Mutational analysis of a minibinder against a DUF2795 domain-containing protein

Target, a DUF2795 domain-containing protein from Actinomycetes: MLDVVDEQTNHPVTRLEILDAVDKAFEAPPTATSDILVTAEDSGARTALLEVLHRLPEKRFGSVRELWEHLPDVPVEA

Starting binder, 84 residues: SSAREVVVAWLRRRGQSEELVEAVSRILKEAEKYEDAYIVGYYADLAIDAIREMSGDEGVARRVRQLLDVKYYDLFRRAAEAAQ

Co-folded model of the target and the binder:
Amino acid sequence: MLDVVDEQTNHPVTRLEILDAVDKAFEAPPTATSDILVTAEDSGARTALLEVLHRLPEKRFGSVRELWEHLPDVPVEA
Amino acid sequence: SSAREVVVAWLRRRGQSEELVEAVSRILKEAEKYEDAYIVGYYADLAIDAIREMSGDEGVARRVRQLLDVKYYDLFRRAAEAAQ
């Protein structure tokens, strides 16, 4: 495994990238984790991003801001 | 990238007028002078108000709010913890 490249990009998942993928799910909060995942998948989010979102607890979120406490290791930007 | 830089870049990509971009940039540049969550939050609110007034587009306002929340997350979290 000398040259492992993400399916779409060669960089870590970032909070700004997550925002782009899930923001539509928050048009009518509260938003369930399952709806966040469906929205990200429908937006074409890469596998690495979906894997990060699967770390979220099963709950209802009032805003995208509430995600970050569950993803403290995800950097803001590359 | 600063909150100002991220927001300005996004507004331009969204095709917002340079008048709006410059107004928001000035507000967020002023916020850079402070490390106080209440004061930075005030300027964030002012930027959102300007977007609503000048664009009339709640979708733009909502996205910019989300961008600012990402960039200011640690500041606001630390302030909330300190208030306990």

The site on the target is mostly helical. Leu16, Leu19, Phe26, Val64, Trp68 and the loop residue Val76 provide nonpolar surface, while Arg15, Asp20, Asp23, Arg65, Glu69 and the loop residue Glu77 provide charge. All structures and binding outcomes described here come from computation, not experiment.

The starting binder engages this site mainly through helix 4. Its Arg62 and Arg63 form salt bridges with target Asp23, and Arg63 also pairs with Asp20. Binder Arg63, Gln66 and Leu67 lie against target Leu19, and binder Val70 meets Leu16, Trp68 and Val76. Further along the helix, Lys71, Tyr73 and Phe76 also touch the target. Each candidate is made from, and compared with, the best design so far, called the reference.

(1) Gln66→Met on the binder increases predicted affinity relative to the starting design. Glutamine at this helix 4 position rests against target Leu19 alone, whereas methionine keeps that contact and also reaches Asp23 and Val64. A flexible, nonpolar side chain probably suits the surface formed by Leu19 and Val64 better than an amide, which is costly to withdraw from water. Met66 is carried forward.

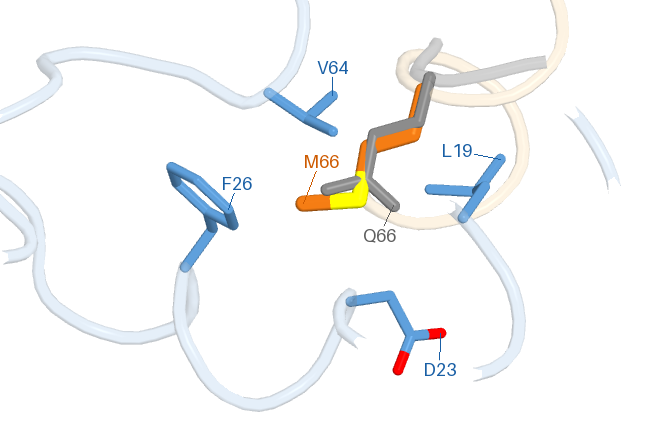
Gln66→Met is shown with target Leu19, Asp23, Phe26 and Val64, with the old side chain in gray, the new one in orange and target residues in blue. The close-ups each come from a single predicted structure, whose polar contacts are dashed; the discussion ignores those that don't recur across predictions.

(2) Arg63→Ala is predicted to render the binder far less potent than the reference. Arg63 pairs with both Asp20 and Asp23 of the target while lying against Leu19. With alanine, no reliable bound arrangement is found. A methyl group offers neither the charge nor the reach of arginine, so the mutation likely removes electrostatic and nonpolar contacts together. Arg63 is retained.

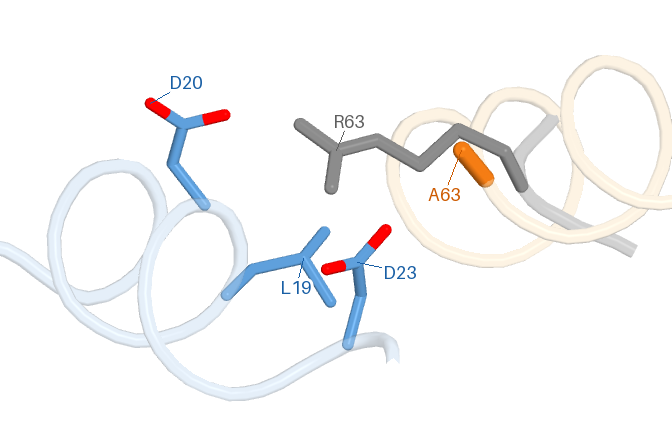
Arg63→Ala is shown with target Leu19, Asp20 and Asp23.

(3) Leu67→Ile and Asp69→Ser are modeled together, and they appear to impair binding severely. In the reference, binder Leu67 contacts target Leu19, and binder Asp69 forms a salt bridge with target Arg65. The candidate cannot be placed on the target with confidence. Isoleucine branches closer to the backbone and may fit Leu19 less well, while serine gives up the negative charge. Either or both could be responsible, and neither is kept.

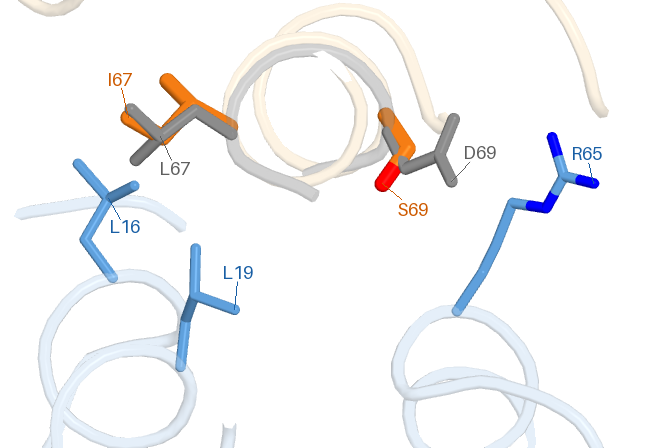
Leu67→Ile and Asp69→Ser are shown with target Leu16, Leu19 and Arg65.

(4) For predicted binding, Arg62→Tyr is harmful. In the reference, Arg62 donates a hydrogen bond to the backbone of target Asp23 and pairs with target Glu27. Tyrosine only grazes Asp23 and Phe26, and binder Met66 loses its own contact with Asp23. This acidic part of the site seems better served by a long, positively charged side chain than by a neutral ring. The reference is unchanged.

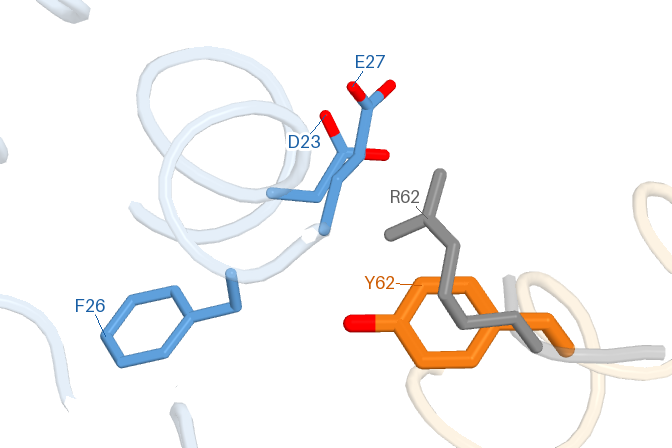
Arg62→Tyr is shown with target Asp23, Phe26 and Glu27.

(5) Tyr73→Gln is expected to make the binder inferior to the reference. Tyr73 lies against target Trp68 and hydrogen-bonds to the backbone of target Glu69. Glutamine takes different partners, hydrogen-bonding to target Arg15 and touching both it and Val76, while binder Lys71 loses contact with Val76. The new interactions apparently do not make up for removing an aromatic ring from Trp68. Tyr73 stays.

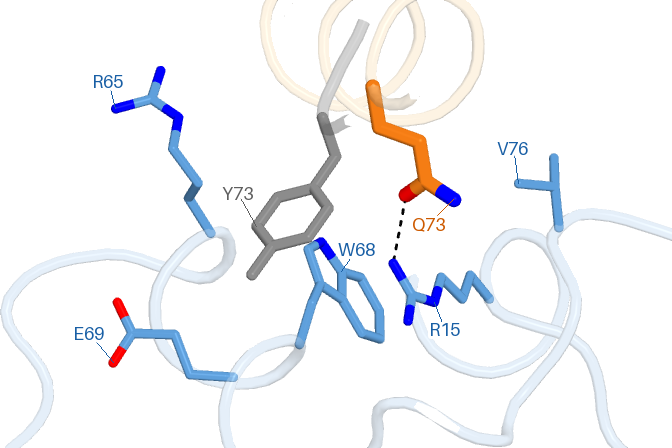
Tyr73→Gln is shown with target Arg15, Arg65, Trp68, Glu69 and Val76.

(6) Lys71→Phe gives what is predicted to be a far better binder. Lysine touches target Val76 and forms a salt bridge with Glu77. Phenylalanine gives up that bridge but contacts both Leu16 and Val76. Elsewhere, binder Arg62 gains a salt bridge with target Asp23 and binder Tyr73 gains packing against target Glu69, although binder Val6 loses contact with Leu16. Covering two nonpolar residues with a ring is plausibly worth more than a charge pair that competes with water. This candidate, with Met66 and Phe71, becomes the reference.

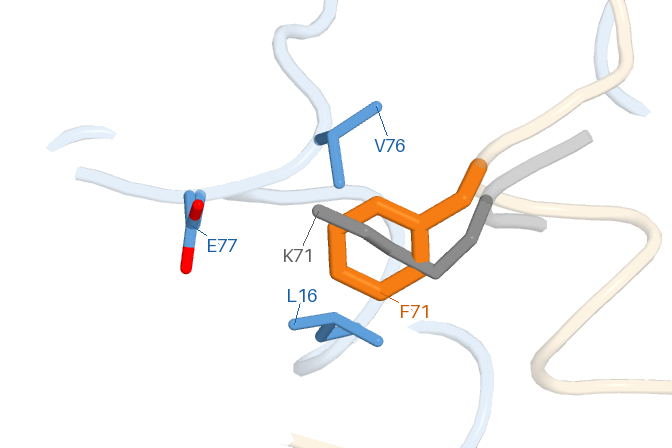
Lys71→Phe is shown with target Leu16, Val76 and Glu77.

(7) Phe71→Gln on the binder sharply decreases predicted affinity relative to the new reference. The ring that spans target Leu16 and Val76 is removed, and no dependable complex emerges. Glutamine presumably covers these residues poorly, and it also lacks the charge that lets the original lysine pair with target Glu77. Phe71 is retained.

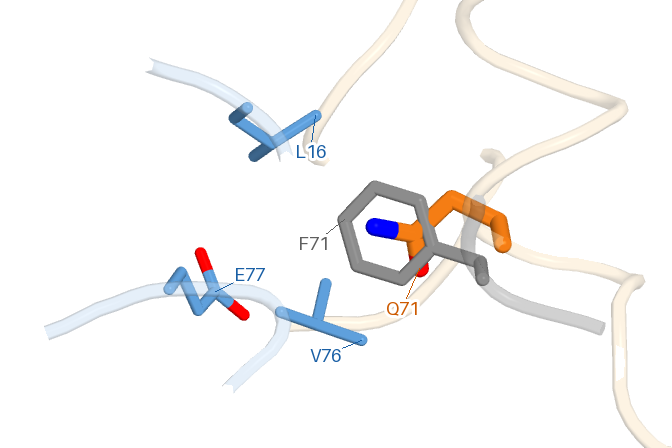
Phe71→Gln is shown with target Leu16, Val76 and Glu77.

(8) Arg77→Trp is predicted to leave the binder less potent than the reference. Binder Arg77, further along helix 4, forms a salt bridge with target Glu69. Tryptophan makes only marginal contact with that glutamate, and binder Tyr73 also loses its packing against it. A large ring probably has little to offer where the available partner is a carboxylate. The mutation is discarded.

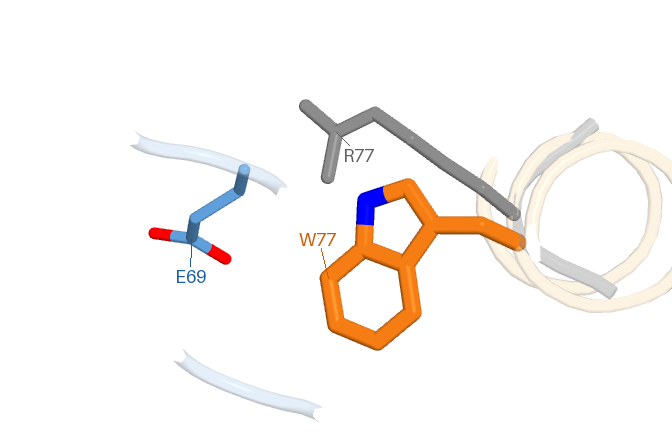
Arg77→Trp is shown with target Glu69.

(9) The mutation modeled here is Tyr73→Arg, and it appears to weaken binding greatly. In this reference, Tyr73 contacts target Arg65, Trp68 and Glu69 and keeps its hydrogen bond to the Glu69 backbone. The arginine candidate has no well-defined position on the target. Loss of the ring is a likely cause, as with glutamine, and a positive charge near target Arg15 and Arg65 may add repulsion. The reference stands.

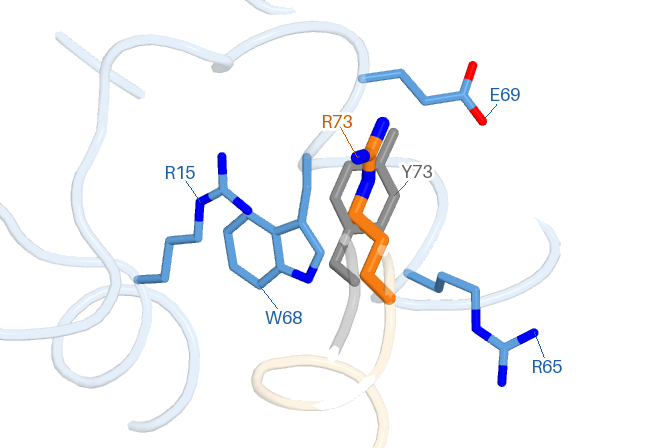
Tyr73→Arg is shown with target Arg15, Arg65, Trp68 and Glu69.

(10) The combination of Met66→Val and Phe76→Tyr is beneficial for predicted binding. Valine keeps the contacts with target Leu19 and Val64 but no longer reaches Asp23. At binder position 76, either ring only brushes target Arg65. Elsewhere, binder Asp74 gains a salt bridge with target Arg15, and binder Tyr73 loses contact with Arg65. The new bridge may help, but the contacts at the mutated positions do not explain the gain, and neither mutation can be credited alone. Both join Phe71 in the new reference.

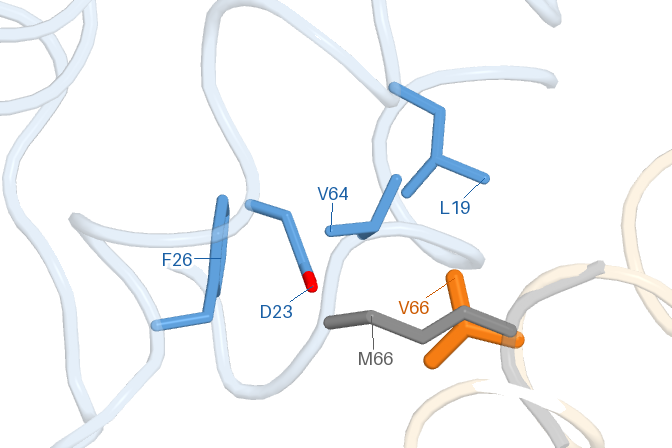
Met66→Val is shown with target Leu19, Asp23, Phe26 and Val64.

(11) Arg62→Ser is expected to make the binder far inferior to the reference. Here Arg62 forms a salt bridge with target Asp23, whereas serine makes no consistent contact with the target. A bulky neutral residue and a small one have now both fallen short at this position, which suggests that it needs positive charge delivered on a long side chain. Arg62 is retained.

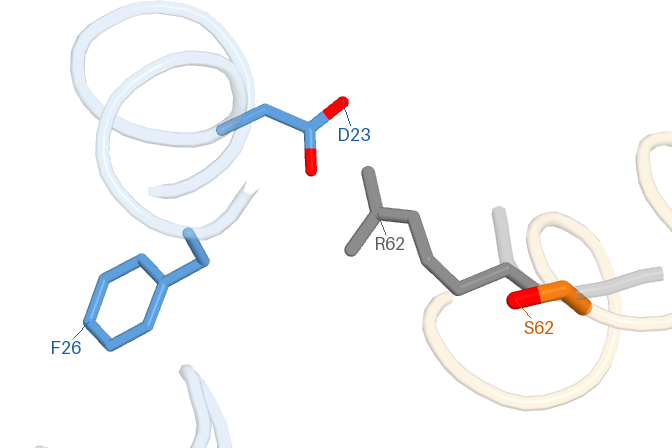
Arg62→Ser is shown with target Asp23 and Phe26.

(12) Leu67→Phe with Phe71→Leu gives what is predicted to be a far worse binder. In the reference, binder Leu67 sits against target Leu19, and binder Phe71 against Leu16 and Val76. Exchanging them preserves the composition of the helix, yet no convincing complex is obtained. Shape therefore seems to matter as well as nonpolar character: the ring may crowd Leu19, or leucine may cover Leu16 and Val76 incompletely. The two effects cannot be separated, and both mutations are dropped.

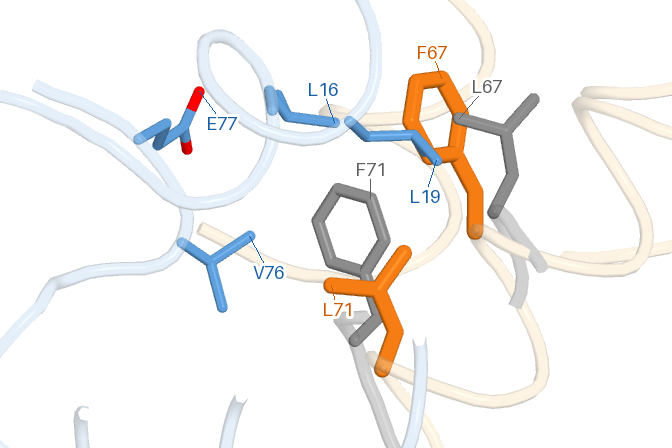
Leu67→Phe and Phe71→Leu are shown with target Leu16, Leu19, Val76 and Glu77.

(13) Tyr73→Arg, now on the binder carrying Val66 and Tyr76, greatly decreases predicted affinity. Tyr73 no longer touches target Arg65 in this reference, but it still contacts Trp68 and Glu69 and bonds to the backbone of the latter. Arginine again leaves the binding mode uncertain. The same result in two backgrounds suggests that the penalty does not depend on losing the packing against Arg65. Tyr73 stays.

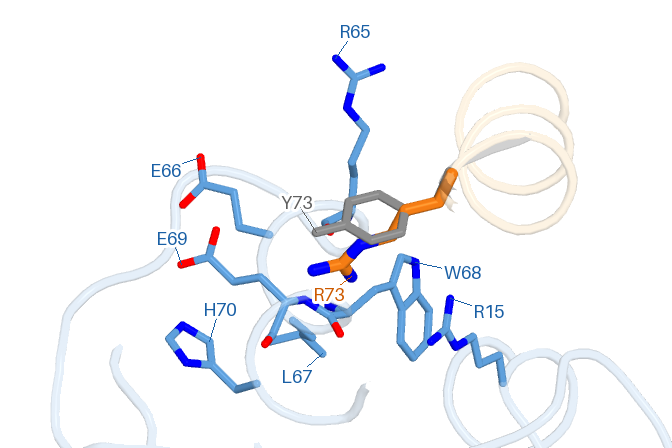
Tyr73→Arg is overlaid on the pose of the earlier design, with target Arg15, Arg65, Glu66, Leu67, Trp68, Glu69 and His70.

(14) Asp69→Tyr is predicted to render the binder much less potent than the reference. Binder Asp69 lies against target Arg65 and forms a salt bridge with it, and the tyrosine candidate cannot be positioned reliably. The mutation removes the complementary charge and adds bulk that may be hard to accommodate. Loss of that charge could also contribute in candidate 3, although a second mutation is present there. The reference is unchanged.

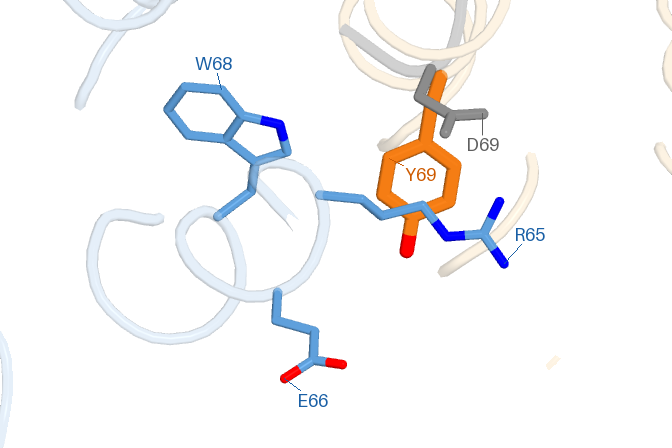
Asp69→Tyr is overlaid on the pose of the earlier design, with target Arg65, Glu66 and Trp68.

(15) When Tyr73→Phe is modeled, it appears to leave binding about the same. Phenylalanine cannot hydrogen-bond to the backbone of target Glu69, but it preserves the packing against Trp68 and Glu69 and also touches Arg65. Set beside the glutamine and arginine results, this points to the aromatic ring as the important feature, with the hydroxyl either dispensable or offset by the added contact. The reference keeps Tyr73.

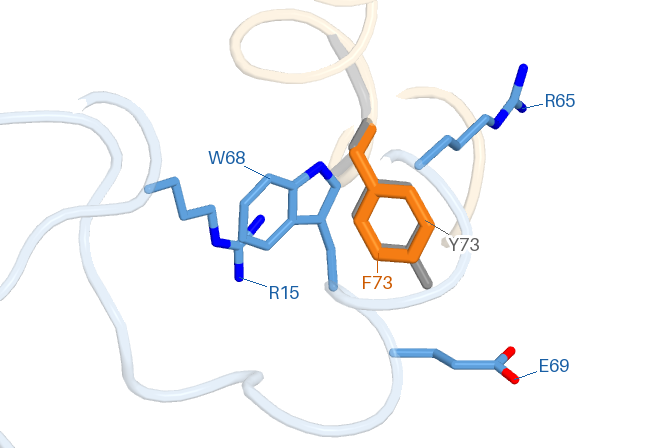
Tyr73→Phe is shown with target Arg15, Arg65, Trp68 and Glu69.

(16) For predicted binding, Phe71→Asp is very harmful. A short, charged side chain replaces the ring that covers target Leu16 and Val76, and no trustworthy bound structure results. As with glutamine, the loss of nonpolar coverage is the probable cause, and nearby target Glu77 may also repel the carboxylate. Phe71 is retained.

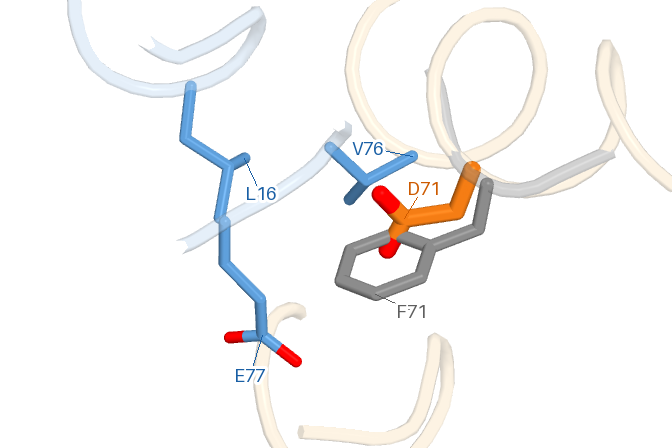
Phe71→Asp is overlaid on the pose of the earlier design, with target Leu16, Val76 and Glu77.

The best design overall is candidate 10, which differs from the start by Gln66→Val, Lys71→Phe and Phe76→Tyr. It is predicted to bind far better than the starting design, and its interface is modeled with confidence.

Final binder: SSAREVVVAWLRRRGQSEELVEAVSRILKEAEKYEDAYIVGYYADLAIDAIREMSGDEGVARRVRVLLDVFYYDLYRRAAEAAQ

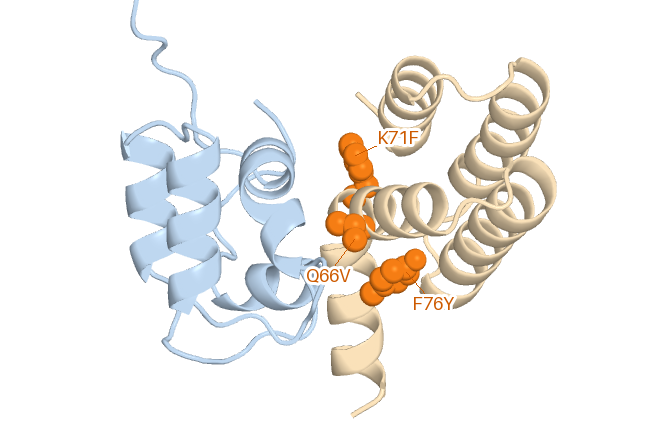
The whole final complex is shown with the target in pale blue, the binder in pale orange and the side chains that differ from the start as orange spheres.

For this target, the predictions favor a helix with a nonpolar face bordered by complementary charges. On the binder, phenylalanine at position 71 covers target Leu16 and Val76 and gives the largest predicted gain. Position 73 favors tyrosine or phenylalanine against target Trp68, and position 66 suits a nonpolar residue, methionine or valine, against target Leu19 and Val64. Binder Leu67 and Val70 complete this face, although Leu67 is never mutated alone and Val70 is untested. Outside helix 4, and also untested, binder Val6 touches target Leu16 in the final model and Ser1 makes a backbone hydrogen bond to target Glu77.

Around that face, the predictions favor binder Arg62 facing target Asp23, binder Arg63 facing Asp20 and Asp23, and binder Asp69 facing Arg65. Binder Asp74 adds a salt bridge to target Arg15, and arginine is preferred to tryptophan at binder position 77. The changes to avoid, on these predictions, are neutral replacements at binder positions 62, 63 and 69, polar nonaromatic residues at 71 and 73, and an exchange of the side chains at 67 and 71.